Side-chain swaps in an antibody Fv designed against a peptidase inhibitor family I36 protein

Target, from Agromyces (possibly one domain of the protein): MQVRINQVLSEFPGGIQTAANEVSWGNGDVVLTIADPNSPSALSIGGCATGAHCVFSASNLTGSMMTFNSCATQSVAPLGAAVRSIANARSSVAVRAYNDLGALGSVTANSWANTSWATTKVGC

Starting Fv: VH: QVQLQQSGPELVKPGVSVKISCKASGYKIRTSVIYWVKQRPGQGLEWIGWIIAGYRLIKYNEKFKGKATLTADTSSSTASMQLSSLTSEDSAVYFCARIHDEEESYWGQGTSVTVSS VL: DIVLTQSPASLAVSLGQRATISCRASESLIVDDEYEMNWYQQKPGQPPKLLIYRGSNLSSGIPARFSGSGSRTDFTLTINPVEADDVATYYCQQTRDEILTFGSGTKLEIK

Computed backbone of the complex, before any changes:
Amino acid sequence: MQVRINQVLSEFPGGIQTAANEVSWGNGDVVLTIADPNSPSALSIGGCATGAHCVFSASNLTGSMMTFNSCATQSVAPLGAAVRSIANARSSVAVRAYNDLGALGSVTANSWANTSWATTKVGC
Amino acid sequence: QVQLQQSGPELVKPGVSVKISCKASGYKIRTSVIYWVKQRPGQGLEWIGWIIAGYRLIKYNEKFKGKATLTADTSSSTASMQLSSLTSEDSAVYFCARIHDEEESYWGQGTSVTVSS
Amino acid sequence: DIVLTQSPASLAVSLGQRATISCRASESLIVDDEYEMNWYQQKPGQPPKLLIYRGSNLSSGIPARFSGSGSRTDFTLTINPVEADDVATYYCQQTRDEILTFGSGTKLEIK
Repeated sequence: MQVRINQVLSEFPGGIQTAANEVSWGNGDVVLTIADPNSPSALSIGGCATGAHCVFSASNLTGSMMTFNSCATQSVAPLGAAVRSIANARSSVAVRAYNDLGALGSVTANSWANTSWATTKVGC
Repeated sequence: QVQLQQSGPELVKPGVSVKISCKASGYKIRTSVIYWVKQRPGQGLEWIGWIIAGYRLIKYNEKFKGKATLTADTSSSTASMQLSSLTSEDSAVYFCARIHDEEESYWGQGTSVTVSS
Repeated sequence: DIVLTQSPASLAVSLGQRATISCRASESLIVDDEYEMNWYQQKPGQPPKLLIYRGSNLSSGIPARFSGSGSRTDFTLTINPVEADDVATYYCQQTRDEILTFGSGTKLEIK
């Protein structure tokens, strides 16, 4: 666990470790939560906080998670793995997935999907 | 300054394999889409495949499955393409390329591969 | 598979006039209200150079005399006015579904 946290902090500057398995950027604007079977889940779509959107390293909203509190298009690189599911816990906007080739698709408000897209950025 | 530097020209006999390298400088390749393009003399552009090194994601044009193998090494910032079982149909210029956020493209200088009997 | 049909194959235009190049896709290129259509310029012995992305947006450093337009399946690259430096082959490219397809190219010449 701590080895991976240290690697994330080194590779993605400006992060602060906020829990044993958690790194935050921009005062909670973006949060990486590395999968830990001892950590409790949030009471929202697959642990994605209400009002945010999230990406997951495994299908069905499992694995490591990144939480995005703003709609700015931002990198999923800290996840460290391909995105396999996306949760949109926002009430009114679609969450859009991208890579350098262009737009890949979207997840509607209050919804989630498994995905095989080669997602490198998300926004809304 | 972003640059893609490809390995030099190859003159080879049919049936061998070659490996073309594409070294990136001025950016990190871990989450970038690096793609490869074939251009035969006097012909257009044909996409071979792409790779995202940090996610170990690769997609091939079906025509090149079994012909091309894409790899990348993030520590050396190098993407590579191996072409196997070469025939005269494989004689072409091969490019590596990167698109940044759809808005900017960077291309290697091209690598000429000539397969002669 | 998405097929791009590019026309004309060659085009001769006088200096200072308008050049128009068409690209038609066999399927719609709209994803989330964005066009997955790009235009490239290639001069002999050089790699391709991006001119237009997402159907109509000018890439960095490209002169405003280049413009892209179109919707769904029908896209146009316009060069107005044509200058001597524009002698090249032009390619459309689509990127929908993480697959790259290039048009067959249009050679532009000055007459």

The site centres on the Asp100–Leu101 loop of the target and the strands flanking it, from Arg96 to Ser106. The heavy chain also reaches Glu11, Ala77, Ala81, Ala82 and Lys121, the light chain reaches Trp117, and both meet Ala118. Binder residues carry the prefix H: (heavy) or L: (light), target residues carry none, and numbering is sequential along each chain. All structures and outcomes here are predicted, not measured. Each candidate is made from and compared with the reference, the best design so far.

(1) L:V31M replaces a CDR-L1 valine that rests on Ala103 and Leu104. The swap is expected to reduce affinity and is dropped. Methionine touches only Ala103, while neighbouring L:Asp32 gains a salt bridge to Arg96 but leaves Gly105. An unbranched, flexible chain probably covers this nonpolar patch less well than a branched one.

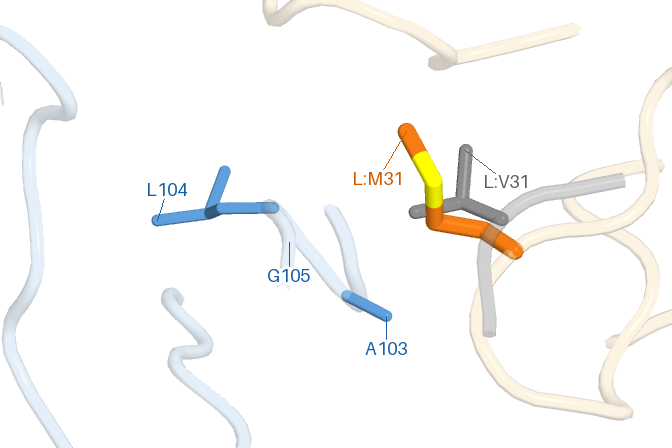
L:V31M beside Ala103, Leu104 and Gly105, with the old side chain gray, the new one orange and target residues blue. These views use one predicted model apiece and draw its polar contacts as dashes; a bond that most other predictions lack is treated as absent in the text.

(2) H:S32D alters a CDR-H1 serine that only grazes Asp100. A large loss of affinity is predicted, and serine stays. The model cannot place this candidate reliably, so its contacts are unknown. Repulsion is a plausible cause, since the new carboxylate would join H:Asp101 near the acidic Asp100.

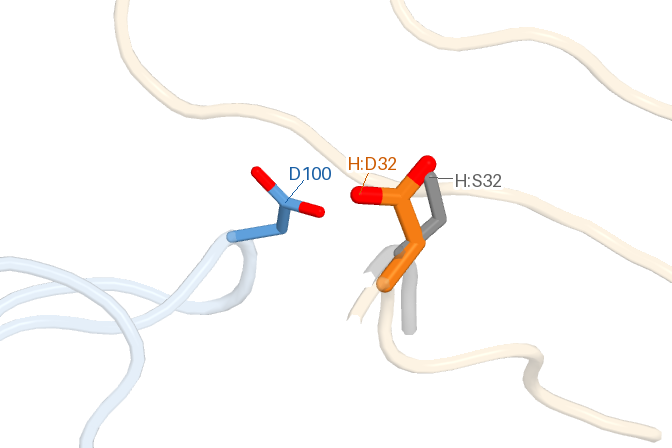
H:S32D overlaid on the reference pose, near Asp100.

(3) H:L57E changes a CDR-H2 leucine lying against Ala82 and Ala118. Expected affinity is essentially unchanged, so the reference stands. Glutamate keeps both contacts and adds a salt bridge to Arg84. The cost of stripping water from the charges may cancel what their pairing gains.

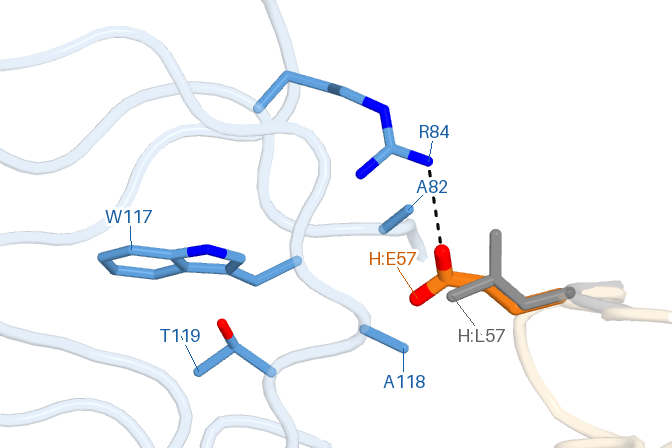
H:L57E with Ala82, Arg84, Trp117, Ala118 and Thr119.

(4) L:D32Y/L:D33Y/L:E36L removes three acids from CDR-L1. L:Asp32 lies on Arg96 and Gly105, hydrogen-bonding to Ser106 and, through its backbone, to Arg96. L:Asp33 forms a salt bridge with Arg96, and L:Glu36 touches Gly102 and bonds to the Ala103 backbone. The combination is expected to reduce affinity sharply and is discarded. No dependable binding mode emerges. Crowding by adjacent tyrosines or the loss of polar partners could be responsible, but the swaps cannot be judged separately.

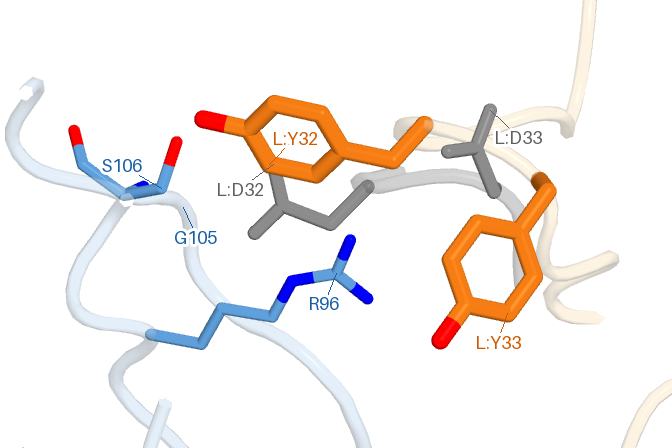
L:D32Y/L:D33Y overlaid on the reference pose, with Arg96, Gly105 and Ser106.

(5) H:I99K replaces a CDR-H3 isoleucine in contact with Asp100 and Leu101. This swap is expected to enhance affinity, and the candidate becomes the reference. Lysine stays against Asp100 but leaves Leu101. Although no salt bridge is modelled, its positive charge may offset the close approach of Asp100 and H:Asp101.

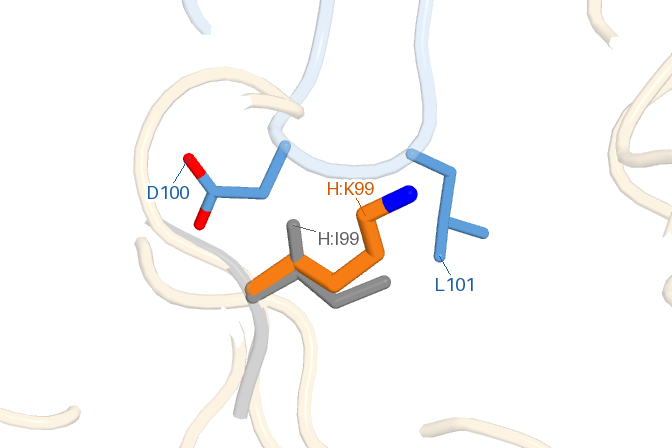
H:I99K next to Asp100 and Leu101.

(6) H:T31Y exchanges a CDR-H1 threonine that sits on Ala77. Predicted affinity rises, and the swap is carried forward alongside H:I99K. Tyrosine retains Ala77 and extends to Phe12, so the benefit probably comes from covering nonpolar surface beyond the reach of threonine.

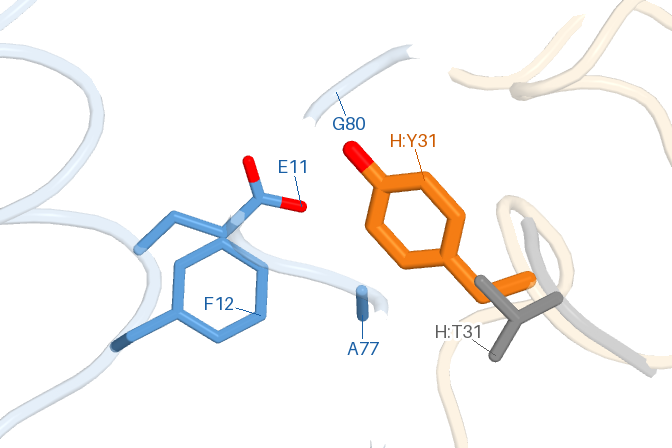
H:T31Y with Glu11, Phe12, Ala77 and Gly80.

(7) H:E102F alters a CDR-H3 glutamate that touches Leu101 and Gly102 and shares a backbone-to-backbone hydrogen bond with Asp100. No clear effect on affinity is expected, and glutamate remains. Phenylalanine trades Leu101 for Tyr98 while preserving the Gly102 contact and the hydrogen bond. The main chain seems to matter more here than the side chain.

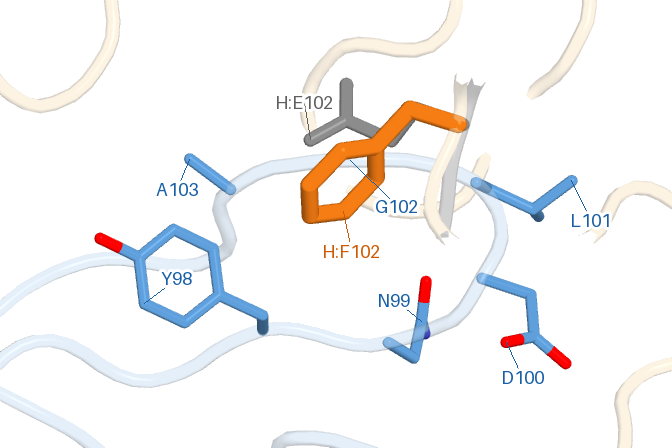
H:E102F along the stretch from Tyr98 to Ala103.

(8) H:V33L/L:D32L/L:E36Q involves both chains. H:Val33 lies against Asn99, Asp100 and Leu101, with its backbone bonded to Asp100. L:Asp32 still contacts Arg96, Gly105 and Ser106, and L:Glu36 still meets Gly102 and the Ala103 backbone. Together the swaps are expected to enhance affinity, and all three enter the reference. H:Leu33 touches only Leu101, from which H:Tyr35 and H:Trp50 withdraw. L:Leu32 covers Arg96, Ala103 and Gly105, and L:Gln36 keeps Gly102. The hydrogen bonds made by the replaced residues disappear, as does the salt bridge from L:Asp33 to Arg96, while L:Glu98 gains a hydrogen bond to Asn99. Burying less charge against the largely nonpolar Gly102–Gly105 segment may outweigh these losses, though no single swap can be credited.

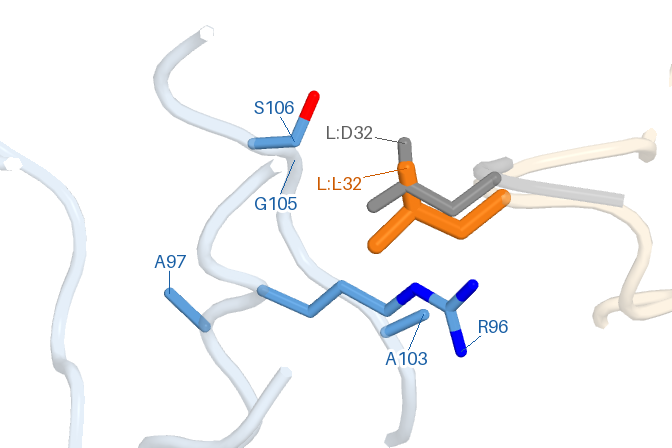
L:D32L with Arg96, Ala97, Ala103, Gly105 and Ser106.

(9) H:E102G deletes the side chain of the glutamate that rests on Leu101 and Gly102. Affinity is predicted to hold level, and the swap is not adopted. Glycine loses that packing but keeps the backbone bond to Asp100, and H:Leu33 now touches Asp100 too. As with phenylalanine, the result points to a mainly backbone role.

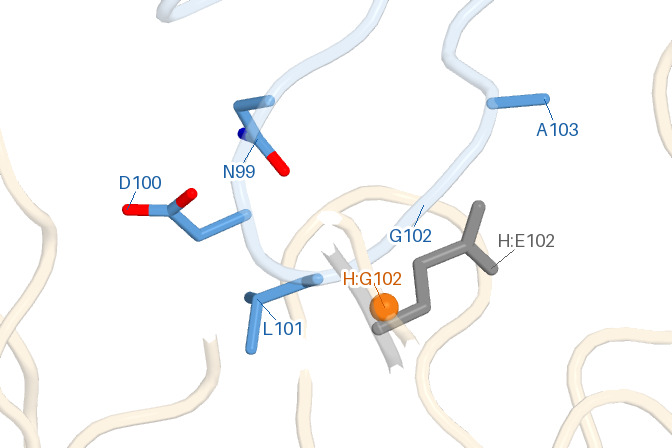
H:E102G along the stretch from Asn99 to Ala103.

(10) L:V31L lengthens the side chain that lies on Ala103 and Leu104. The candidate matches the reference in expected affinity and does not replace it. Unlike methionine, leucine retains both partners, consistent with a preference for branched aliphatic residues.

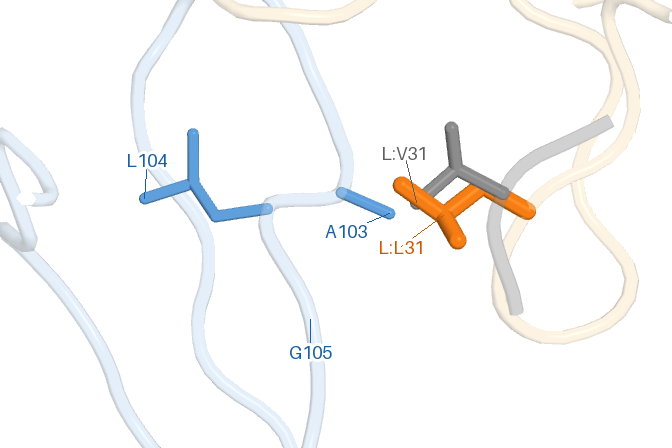
L:V31L beside Ala103, Leu104 and Gly105.

(11) H:Y55L replaces a CDR-H2 tyrosine that covers Ala81 and Ala82 and, in the current reference, hydrogen-bonds to the Ala77 backbone. Little change in affinity is expected, so tyrosine is retained. Leucine keeps the alanine contacts without the bond, while the L:Leu32 backbone gains one to Arg96. Nonpolar cover of the alanines may be sufficient here.

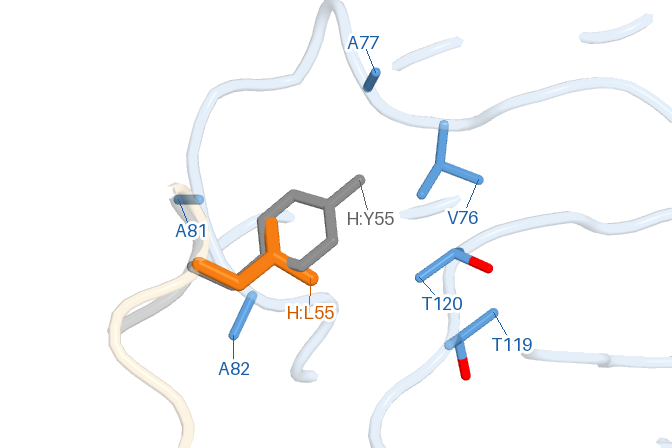
H:Y55L with Val76, Ala77, Ala81, Ala82, Thr119 and Thr120.

(12) L:L32V shortens the leucine spanning Arg96, Ala103 and Gly105. This is predicted to be neutral for affinity, and leucine stays. Valine reaches the same residues, suggesting that the extra carbon of leucine adds little.

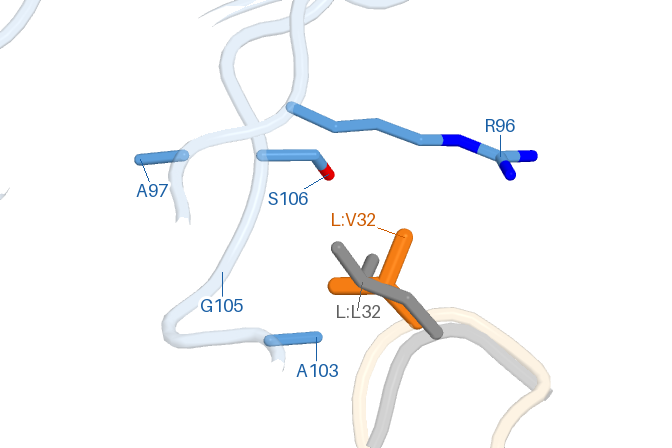
L:L32V with Arg96, Ala97, Ala103, Gly105 and Ser106.

(13) H:K99R exchanges the lysine beside Asp100 for another basic residue. Expected affinity is about the same, leaving the reference in place. Arginine also lies against Asp100, which fits the idea that positive charge matters more than the group carrying it.

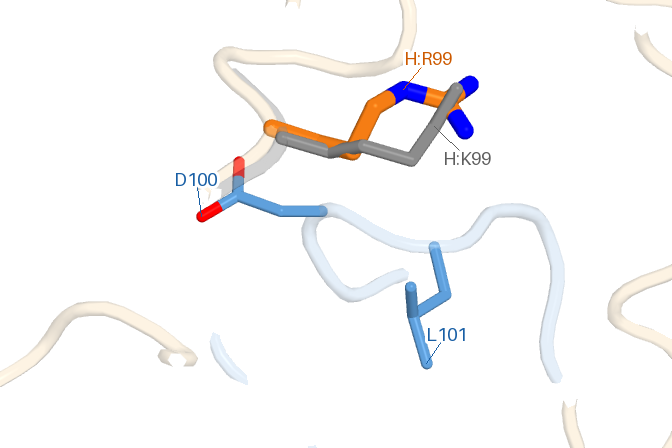
H:K99R next to Asp100 and Leu101.

(14) H:Y55P substitutes proline for the tyrosine that contacts Ala81, Ala82 and the Ala77 backbone. The prediction shows no appreciable shift in affinity, and the swap is set aside. Proline keeps the alanine packing and forfeits the hydrogen bond. Elsewhere, L:Asp33 regains its salt bridge to Arg96 and L:Glu34 bonds to the Ala103 backbone. Those distant gains could mask a loss, but together with leucine the result suggests that an aromatic ring is dispensable.

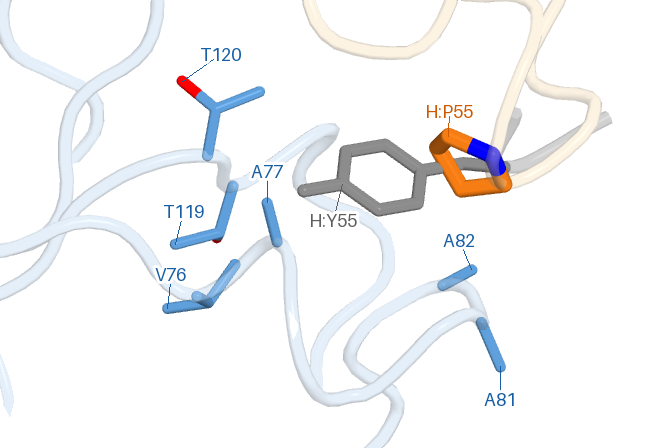
H:Y55P with Val76, Ala77, Ala81, Ala82, Thr119 and Thr120.

(15) H:E102Q/L:V31I/L:L32V changes the glutamate that meets Asp100, Leu101 and Gly102, the valine on Ala103 and Leu104, and the leucine on Arg96, Ala103 and Gly105. The set is expected to leave affinity much as it is and is not taken forward. The contacts at all three positions persist, L:Val32 adds Ser106, and L:Asp33 again pairs with Arg96. These conservative swaps apparently preserve the fit, with no evident return from the added contacts.

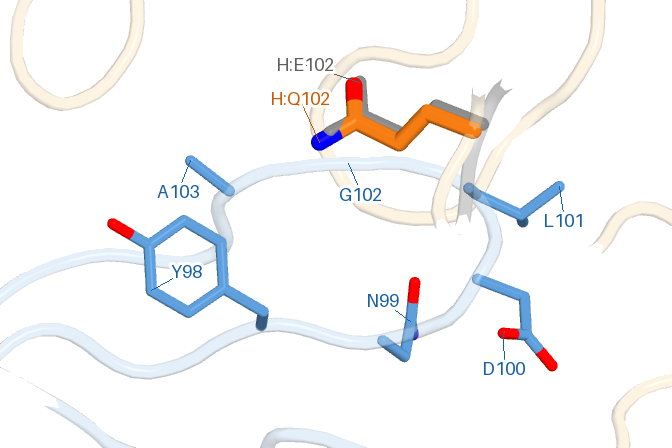
H:E102Q along the stretch from Tyr98 to Ala103.

The best design overall is candidate 8, which carries H:T31Y/H:V33L/H:I99K/L:D32L/L:E36Q. Its interface is modelled with confidence, and its predicted affinity is far above that of the starting Fv.

Final Fv: VH: QVQLQQSGPELVKPGVSVKISCKASGYKIRYSLIYWVKQRPGQGLEWIGWIIAGYRLIKYNEKFKGKATLTADTSSSTASMQLSSLTSEDSAVYFCARKHDEEESYWGQGTSVTVSS VL: DIVLTQSPASLAVSLGQRATISCRASESLIVLDEYQMNWYQQKPGQPPKLLIYRGSNLSSGIPARFSGSGSRTDFTLTINPVEADDVATYYCQQTRDEILTFGSGTKLEIK

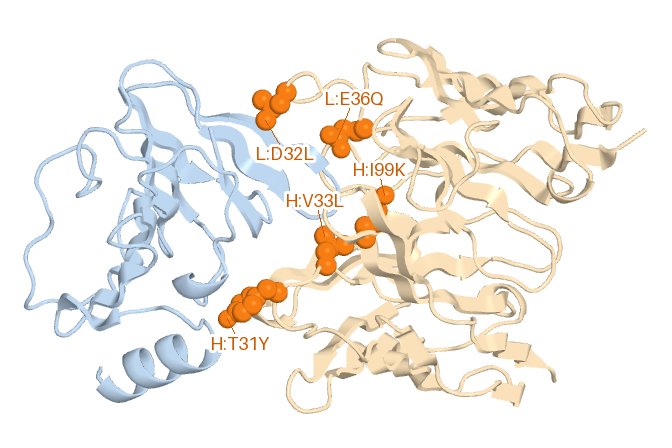
The final complex, with the target pale blue, the binder pale orange and side chains that differ from the start as orange spheres.

The predictions favor a binder that surrounds the Asp100–Leu101 loop. Asp100 suits a basic side chain at H:99, either lysine or arginine, and takes backbone hydrogen bonds from H:101 and H:102, the latter tolerating side chains from glycine to phenylalanine. Leu101 is enclosed by H:Leu33, H:Glu102, L:Thr95 and L:Leu100. Along the following strand, the favored pattern is branched aliphatic residues at L:31 and L:32 with glutamine at L:36, although the move away from acids at L:32 and L:36 is supported only in combination with H:V33L.

Farther out, the models favor tyrosine at H:31 to span Phe12 and Ala77, while tyrosine, leucine or proline at H:55 serves to cover Ala81 and Ala82. The salt bridges from H:Arg30 to Glu11 and from H:Asp101 to Lys121 persist, as does the contact of L:Glu98 with Leu104, Trp117 and Ala118, but none is tested by a swap. The predictions argue against aspartate at H:32 near Asp100, methionine at L:31, and the combination of tyrosines at L:32 and L:33 with leucine at L:36. An added salt bridge to Arg84 or Arg96 is not in itself a sign of higher predicted affinity.